Engineer: The binder covers a mostly helical face of a DUF86 domain-containing protein from a marine sediment metagenome, where leucines lie among many charged and polar side chains.

The target is: MAEQKALQKLLEQLEEHLLTIDQMSFTLEELLSSIDIQHLIERRLQLSIEICIDIASHVAAEKKLPGRERAADVFLLLGKHKIIDEKLAEKLARAVGFRNILIHEYAKINHHLVYHYYEQDLDDLRKFAQQIGNKFL

The starting minibinder is: QYLTLEDFLELLEANLPDASEEDRELIIEYYRRLERSMREGGEDAGALAVQLARAMLRAARNGNFYAYFSLADPFFGWLRRYRRRRRRRRAAA

Backbone model:
């Protein structure tokens, strides 16, 4: 009951952030030519991925998954234990790498990749939320 | 594929039976505006779809939150396709 409420709040926060991204409307050319758009979408993508990491970590800890303390990537751990699809786990693990570039390697940010996440890869974050919600709520 | 208002209302009752009258009215209002926008134009259908999703999320917050994903999923599929087409037209112009 209390554990389900905490997980629901994280899922709510994720969806609220994803909807904020959905409200944006820009082309690749607009992204490449506007530092304001770049900063806004990069931050919103970073925060969305961080909430996914928080959800995955919460689940791994709550379920006391074997190997969680040694796991290099929490999404791959969830995939190994069949909490989420393994293909989805791999996609989210790649999203962690993208998020690390956004935080630590500003000069290496590839805005074509940012546009790809904005345009297409939010679906993977929603699929993650759906699979977690279906299994634990 | 797409839902009539009647079909949507059935899904709404099935998935969010405990939604307040205020939340139900807001969801129905955005659904009507979205359906009209897709049929006749006028309002931005993408923006209406986001507002509809926000209303459904609000209604689900105090009830069966899992049901939100079942109810909202078709609109996110449509929203992605709609926005992709619109962006491609703007880029080609």
């Amino acid at each position: 009951m209390a554990e389900q409420k905490a997980l629901q709040k994280l899922l709510e926060q994720l969806e609220e952030h994803l909807l904020t991204i959905d409200q944006m409307s820009f082309t690749l050319e607009e992204l490449l030519s506007s530092i304001d758009i770049q900063h806004l979408i990069e931050r919103r993508l970073q925060l969305s991925i961080e909430i996914c990491i928080d959800i995955a970590s919460h689940v791994a800890a709550e379920k006391k998954l074997p190997g969680r303390e040694r796991a290099a990537d929490v999404f791959l751990l969830l995939g190994k234990h069949k909490i989420i699809d393994e293909k989805l786990a791999e996609k989210l693990a790649r999203a962690v790498g993208f998020r690390n570039i956004l935080i630590h390697e500003y000069a290496k940010i590839n805005h074509h990749l940012v546009y790809h996440y904005y345009e297409q890869d939010l679906d993977d974050l929603r699929k993650f939320a759906q699979q977690i919600g279906n299994k634990f709520l | 594929q797409y839902l009539t208002l009647e079909d949507f209302l059935e899904l709404l009752e099935a998935n969010l039976p405990d939604a307040s009258e205020e939340d139900r009215e807001l969801i129905i209002e955005y659904y009507r505006r979205l359906e009209r926008s897709m049929r006749e134009g006028g309002e931005d259908a993408g923006a209406l779809a986001v507002q509809l999703a926000r209303a459904m999320l609000r209604a689900a917050r105090n009830g069966n939150f899992y049901a939100y994903f079942s109810l909202a999923d078709p609109f996110f599929g449509w929203l992605r396709r709609y926005r992709r087409r619109r962006r491609r037209r703007r880029a080609a112009a």

Analyst: Its third and fourth helices form the interface. All structures and outcomes here are computed predictions, without experimental measurement.

Engineer: The first trial changes the binder's Y to F at position 66 and L to D at position 79. What happens?

Analyst: Predicted affinity decreases sharply. F66 touches the target's L11, G133 and L137 but loses the tyrosine's hydrogen bond to N134. L79 rested against the target's D22, where D79 now brings like charges together. Either mutation could be responsible, and neither stays.

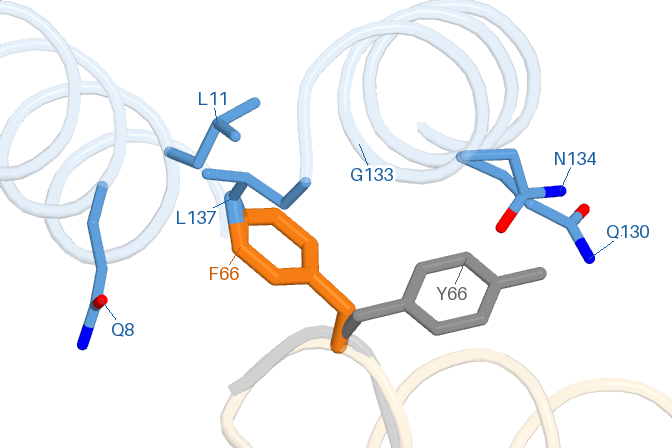
Y to F at position 66 near L11, G133, N134 and L137, with the old side chain gray, the new one orange and target residues blue. Dashes in these pictures mark polar contacts in a single prediction; the text counts only contacts that most of the models share.

Engineer: What about G to R at position 77, in the fourth helix?

Analyst: Computed binding goes up a lot. Glycine had no steady contact, while arginine reaches the target's D123, despite lying near the positive K127. The acidic partner probably suits it, and replacing glycine may also steady the helix. This becomes the best design so far.

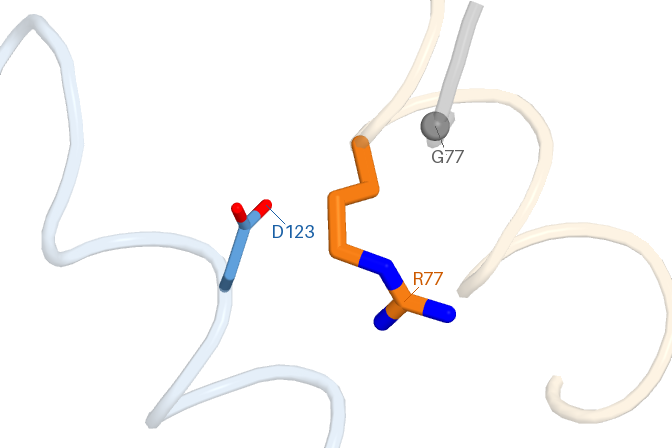
G to R at position 77, with target D123.

Engineer: And L to F at position 57, in the third helix?

Analyst: That is predicted to weaken binding. Leucine only grazed the target's E15 and E16, and the ring contacts both, plus E12 and L19. However, the binder's V50 and A53 lose L19, so the extra bulk may displace its neighbors. L57 stays.

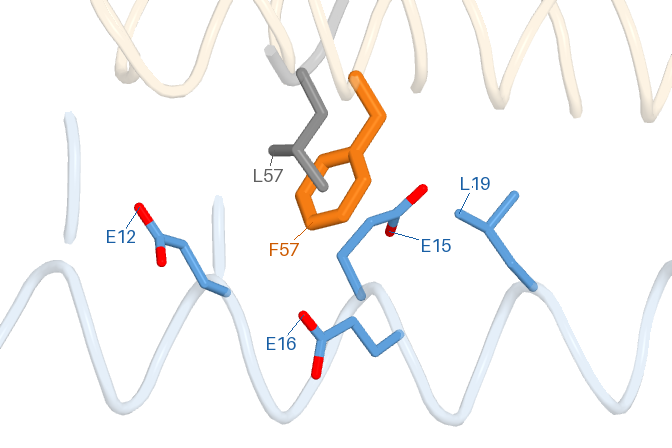
L to F at position 57, with target E12, E15, E16 and L19.

Engineer: How about G to S at position 46 with F to L at position 65?

Analyst: The pair is computed to be strongly unfavorable and is dropped. Neither residue at 46 steadily touches the target. L65 keeps the target's Q8, L11 and E12 but loses L137. The ring's reach may matter, though this trial cannot separate the mutations.

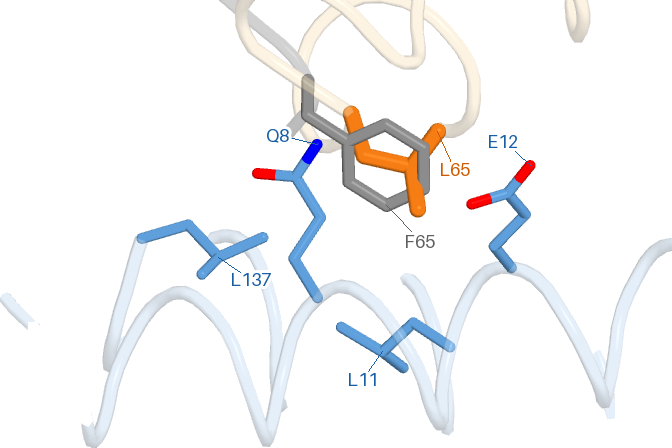
F to L at position 65, with target Q8, L11, E12 and L137.

Engineer: What does V to A at position 50 do?

Analyst: Computed binding falls steeply, so valine remains. From the third helix it lies against the target's L19, D22 and Q23, whereas alanine reaches only Q23. Uncovering the hydrophobic L19 is a likely cost.

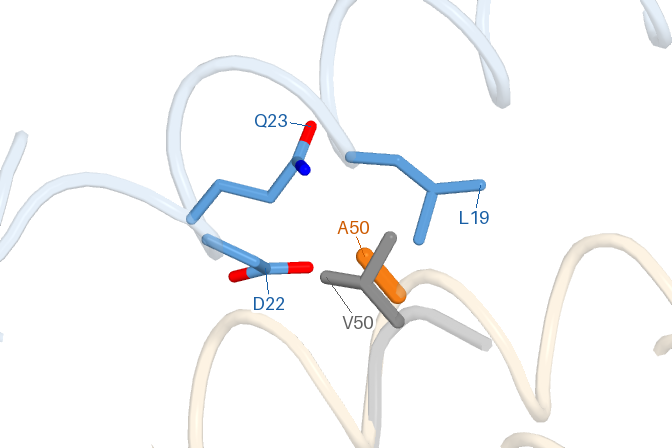
V to A at position 50, with target L19, D22 and Q23.

Engineer: Next is S to L at position 70, in the fourth helix.

Analyst: It is predicted to impair binding and is not kept. Serine brushed the target's Q130 and N134, and leucine merely brushes Q130. Meanwhile the binder's F69, D73 and R77 lose contacts, suggesting that a larger, greasy side chain fits this polar spot poorly.

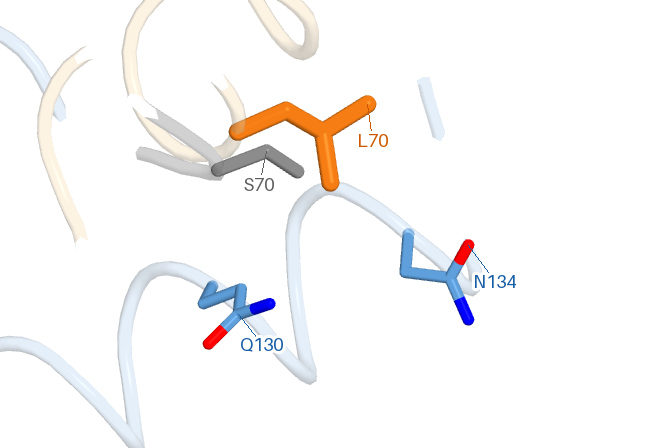
S to L at position 70, with target Q130 and N134.

Engineer: Suppose we combine V to E at position 50 and R to K at position 77?

Analyst: Predicted affinity drops greatly. E50 hydrogen-bonds to the target's Q23 but gives up L19 and D22. K77 stays positive yet hardly reaches D123. Both positions lose close contact, so the blame cannot be assigned, and both revert.

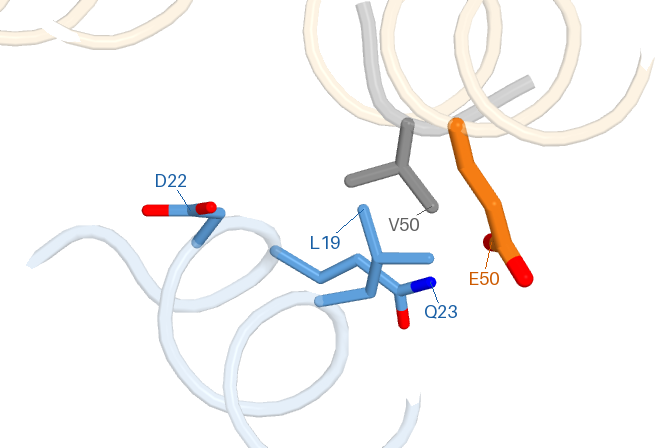
V to E at position 50, with target L19, D22 and Q23.

Engineer: What about Y to A at position 66?

Analyst: Computed binding goes down. Tyrosine lay against the target's G133 and L137, while alanine only skims those and N134. With nothing gained elsewhere, the lost packing probably explains it. The best design so far is unchanged.

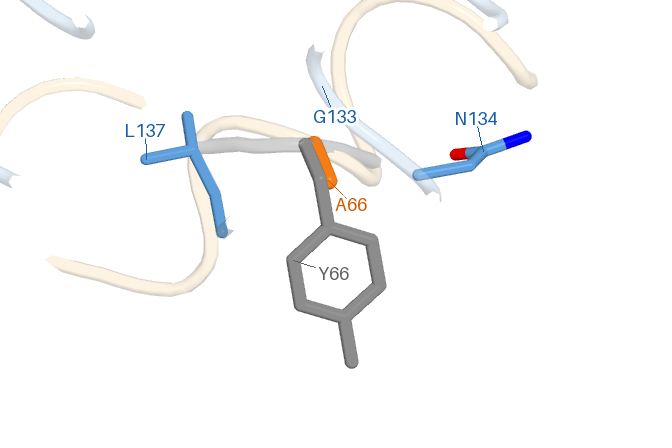
Y to A at position 66, with target G133, N134 and L137.

Engineer: And R to S at position 54 with R to P at position 80?

Analyst: Together they are predicted to weaken binding, so both arginines stay. R54 formed a salt bridge with the target's E16, and R80 with D22 and D123. Serine and proline make only glancing contacts. Proline may also distort the fourth helix, but neither mutation is isolated.

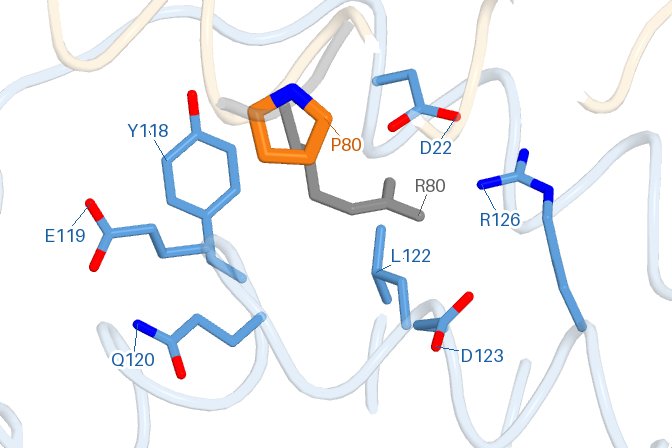
R to P at position 80, with target D22, E119, L122, D123 and R126.

Engineer: How does A to R at position 91 fare, near the binder's end?

Analyst: Predicted affinity decreases, and it is discarded. Alanine had no steady contact, and arginine gains a salt bridge to the target's E29. Far away, the binder's A53 loses L19 and R54 gains it. These contacts do not explain the decline.

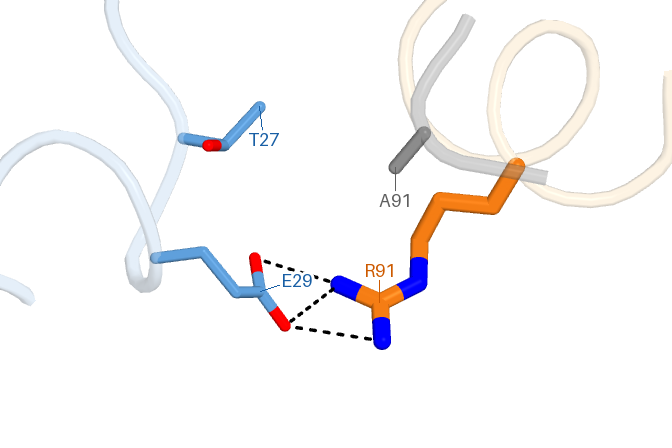
A to R at position 91, with target T27 and E29.

Engineer: What of F to Q at position 69 with A to D at position 72?

Analyst: This is computed to be highly unfavorable. F69 lay across the target's E15, A129 and Q130, while glutamine offers only a hydrogen bond to the A129 backbone. A72 hardly touched E15 and R126; aspartate pairs with R126 but sits near the negative E15. Lost packing and repulsion may both contribute. Neither mutation is kept.

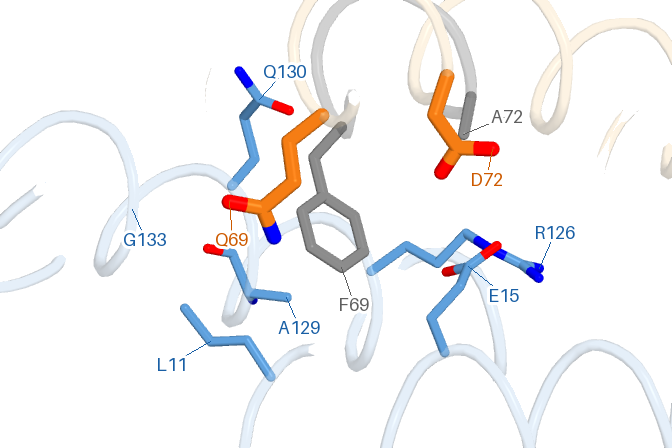
F to Q at position 69 and A to D at position 72, with target E15, R126, A129 and Q130.

Engineer: Then A to F at position 72 with R to E at position 80?

Analyst: Computed binding goes far down, and the pair is rejected. F72 finds no steady target contact. E80 loses the arginine's salt bridges and places a negative charge against the target's D123. Repulsion is plausible, but the ring may share the blame.

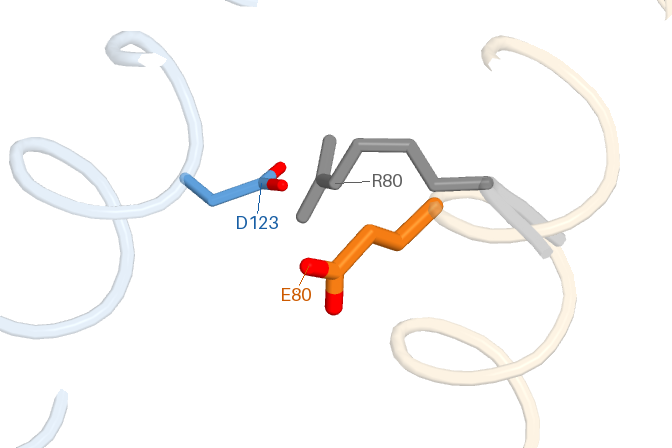
R to E at position 80, with target D123 and the old binder laid onto the new pose.

Engineer: And A to I at position 72, alone?

Analyst: That mutation is predicted to impair binding. Isoleucine only grazes the target's E15, while the binder's Y66 loses G133 and its D73 loses a salt bridge to K127. Every larger residue tried here appears in a poorer design, hinting that space is limited. Alanine stays.

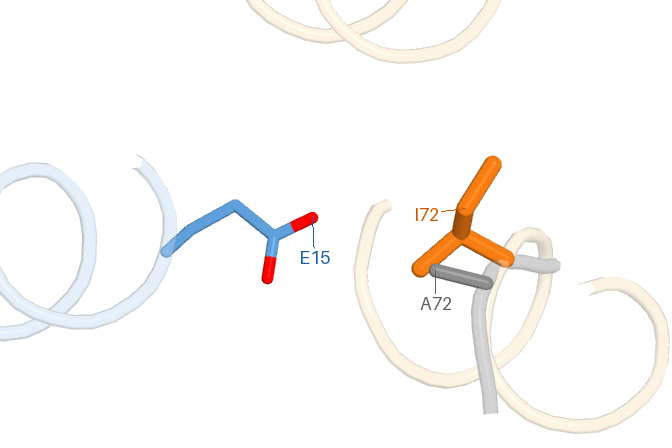
A to I at position 72, with target E15.

Engineer: What about Y to A at position 66 with D to I at position 73?

Analyst: Predicted affinity increases, making this the best design so far. A66 sits against the target's G133 and N134 rather than G133 and L137. I73 trades the K127 salt bridge for packing along R126, K127 and Q130, whose carbon stems can accommodate a hydrophobic neighbor. The binder's S70 also gains a hydrogen bond to Q130, and R84 a salt bridge to E119. Since A66 alone was unfavorable, isoleucine probably drives the gain, though the two may cooperate. Both carry forward.

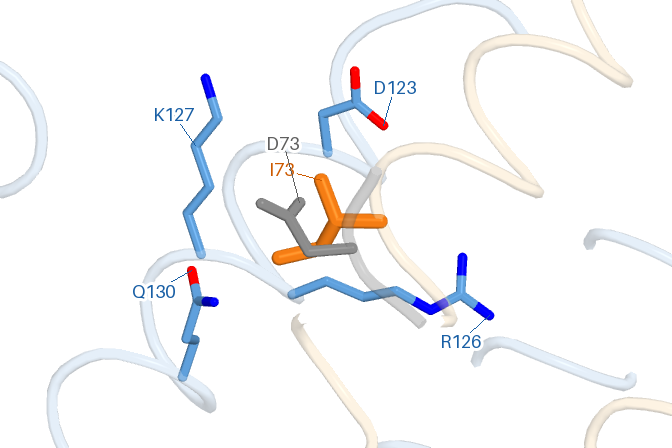
D to I at position 73, with target D123, R126, K127 and Q130.

Engineer: On that background, what does V to A at position 50 do?

Analyst: It is again predicted to weaken binding, though less severely. Valine touches the target's L19 and Q23, and alanine keeps only Q23. The repeated loss supports a need to cover L19, and V50 remains.

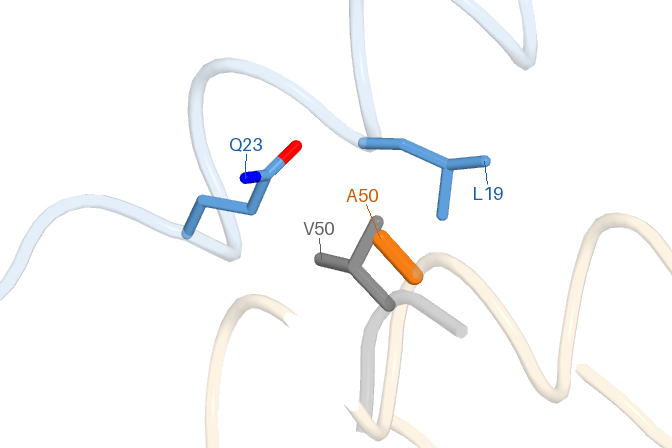
V to A at position 50, with target L19 and Q23.

Engineer: And L to M at position 3, in a binder loop?

Analyst: Computed binding goes down, so leucine stays. Neither side chain steadily touches the target. The binder's L57 loses its contact with E15, but nothing shows how that follows from such a distant mutation.

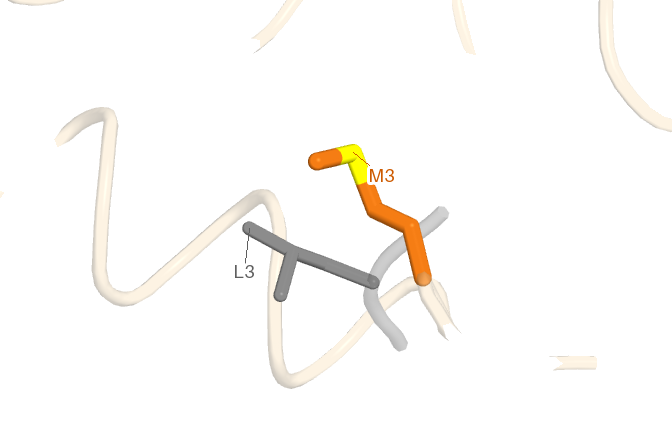
L to M at position 3, with no target residue close enough to draw.

Engineer: Which design is best overall?

Analyst: The one with G to R at position 77, Y to A at position 66 and D to I at position 73. Its predicted binding is far stronger than the starting design's, and its interface is modelled with confidence.

Its sequence is: QYLTLEDFLELLEANLPDASEEDRELIIEYYRRLERSMREGGEDAGALAVQLARAMLRAARNGNFAAYFSLAIPFFRWLRRYRRRRRRRRAAA

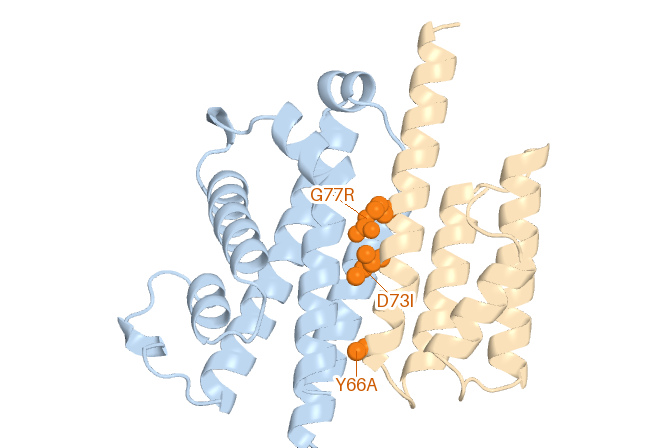
The whole final complex, with the target pale blue, the binder pale orange and side chains that differ from the start as orange spheres.

Engineer: So what does this target want from a binder?

Analyst: The predictions favor well-fitted hydrophobic side chains alongside arginines facing acidic patches. The binder's V50 covers the target's L19, and I73 lies along R126, K127 and Q130. Aromatic F65 spans L11 and L137, and F69 covers A129 and Q130, although both were only changed in paired mutations. Binder R77 and R80 meet the target's D123, with R80 also reaching D22. Binder R54 pairs with E16, and R84 and R87 with E119.

The predictions disfavor shrinking binder position 50, or adding bulk at 57, 70 or 72. Alanine at 66 was favorable only alongside I73. Acidic residues facing the target's E15, D22 or D123 look risky, on the evidence of paired mutations, and an extra salt bridge at the edge does not guarantee better predicted binding.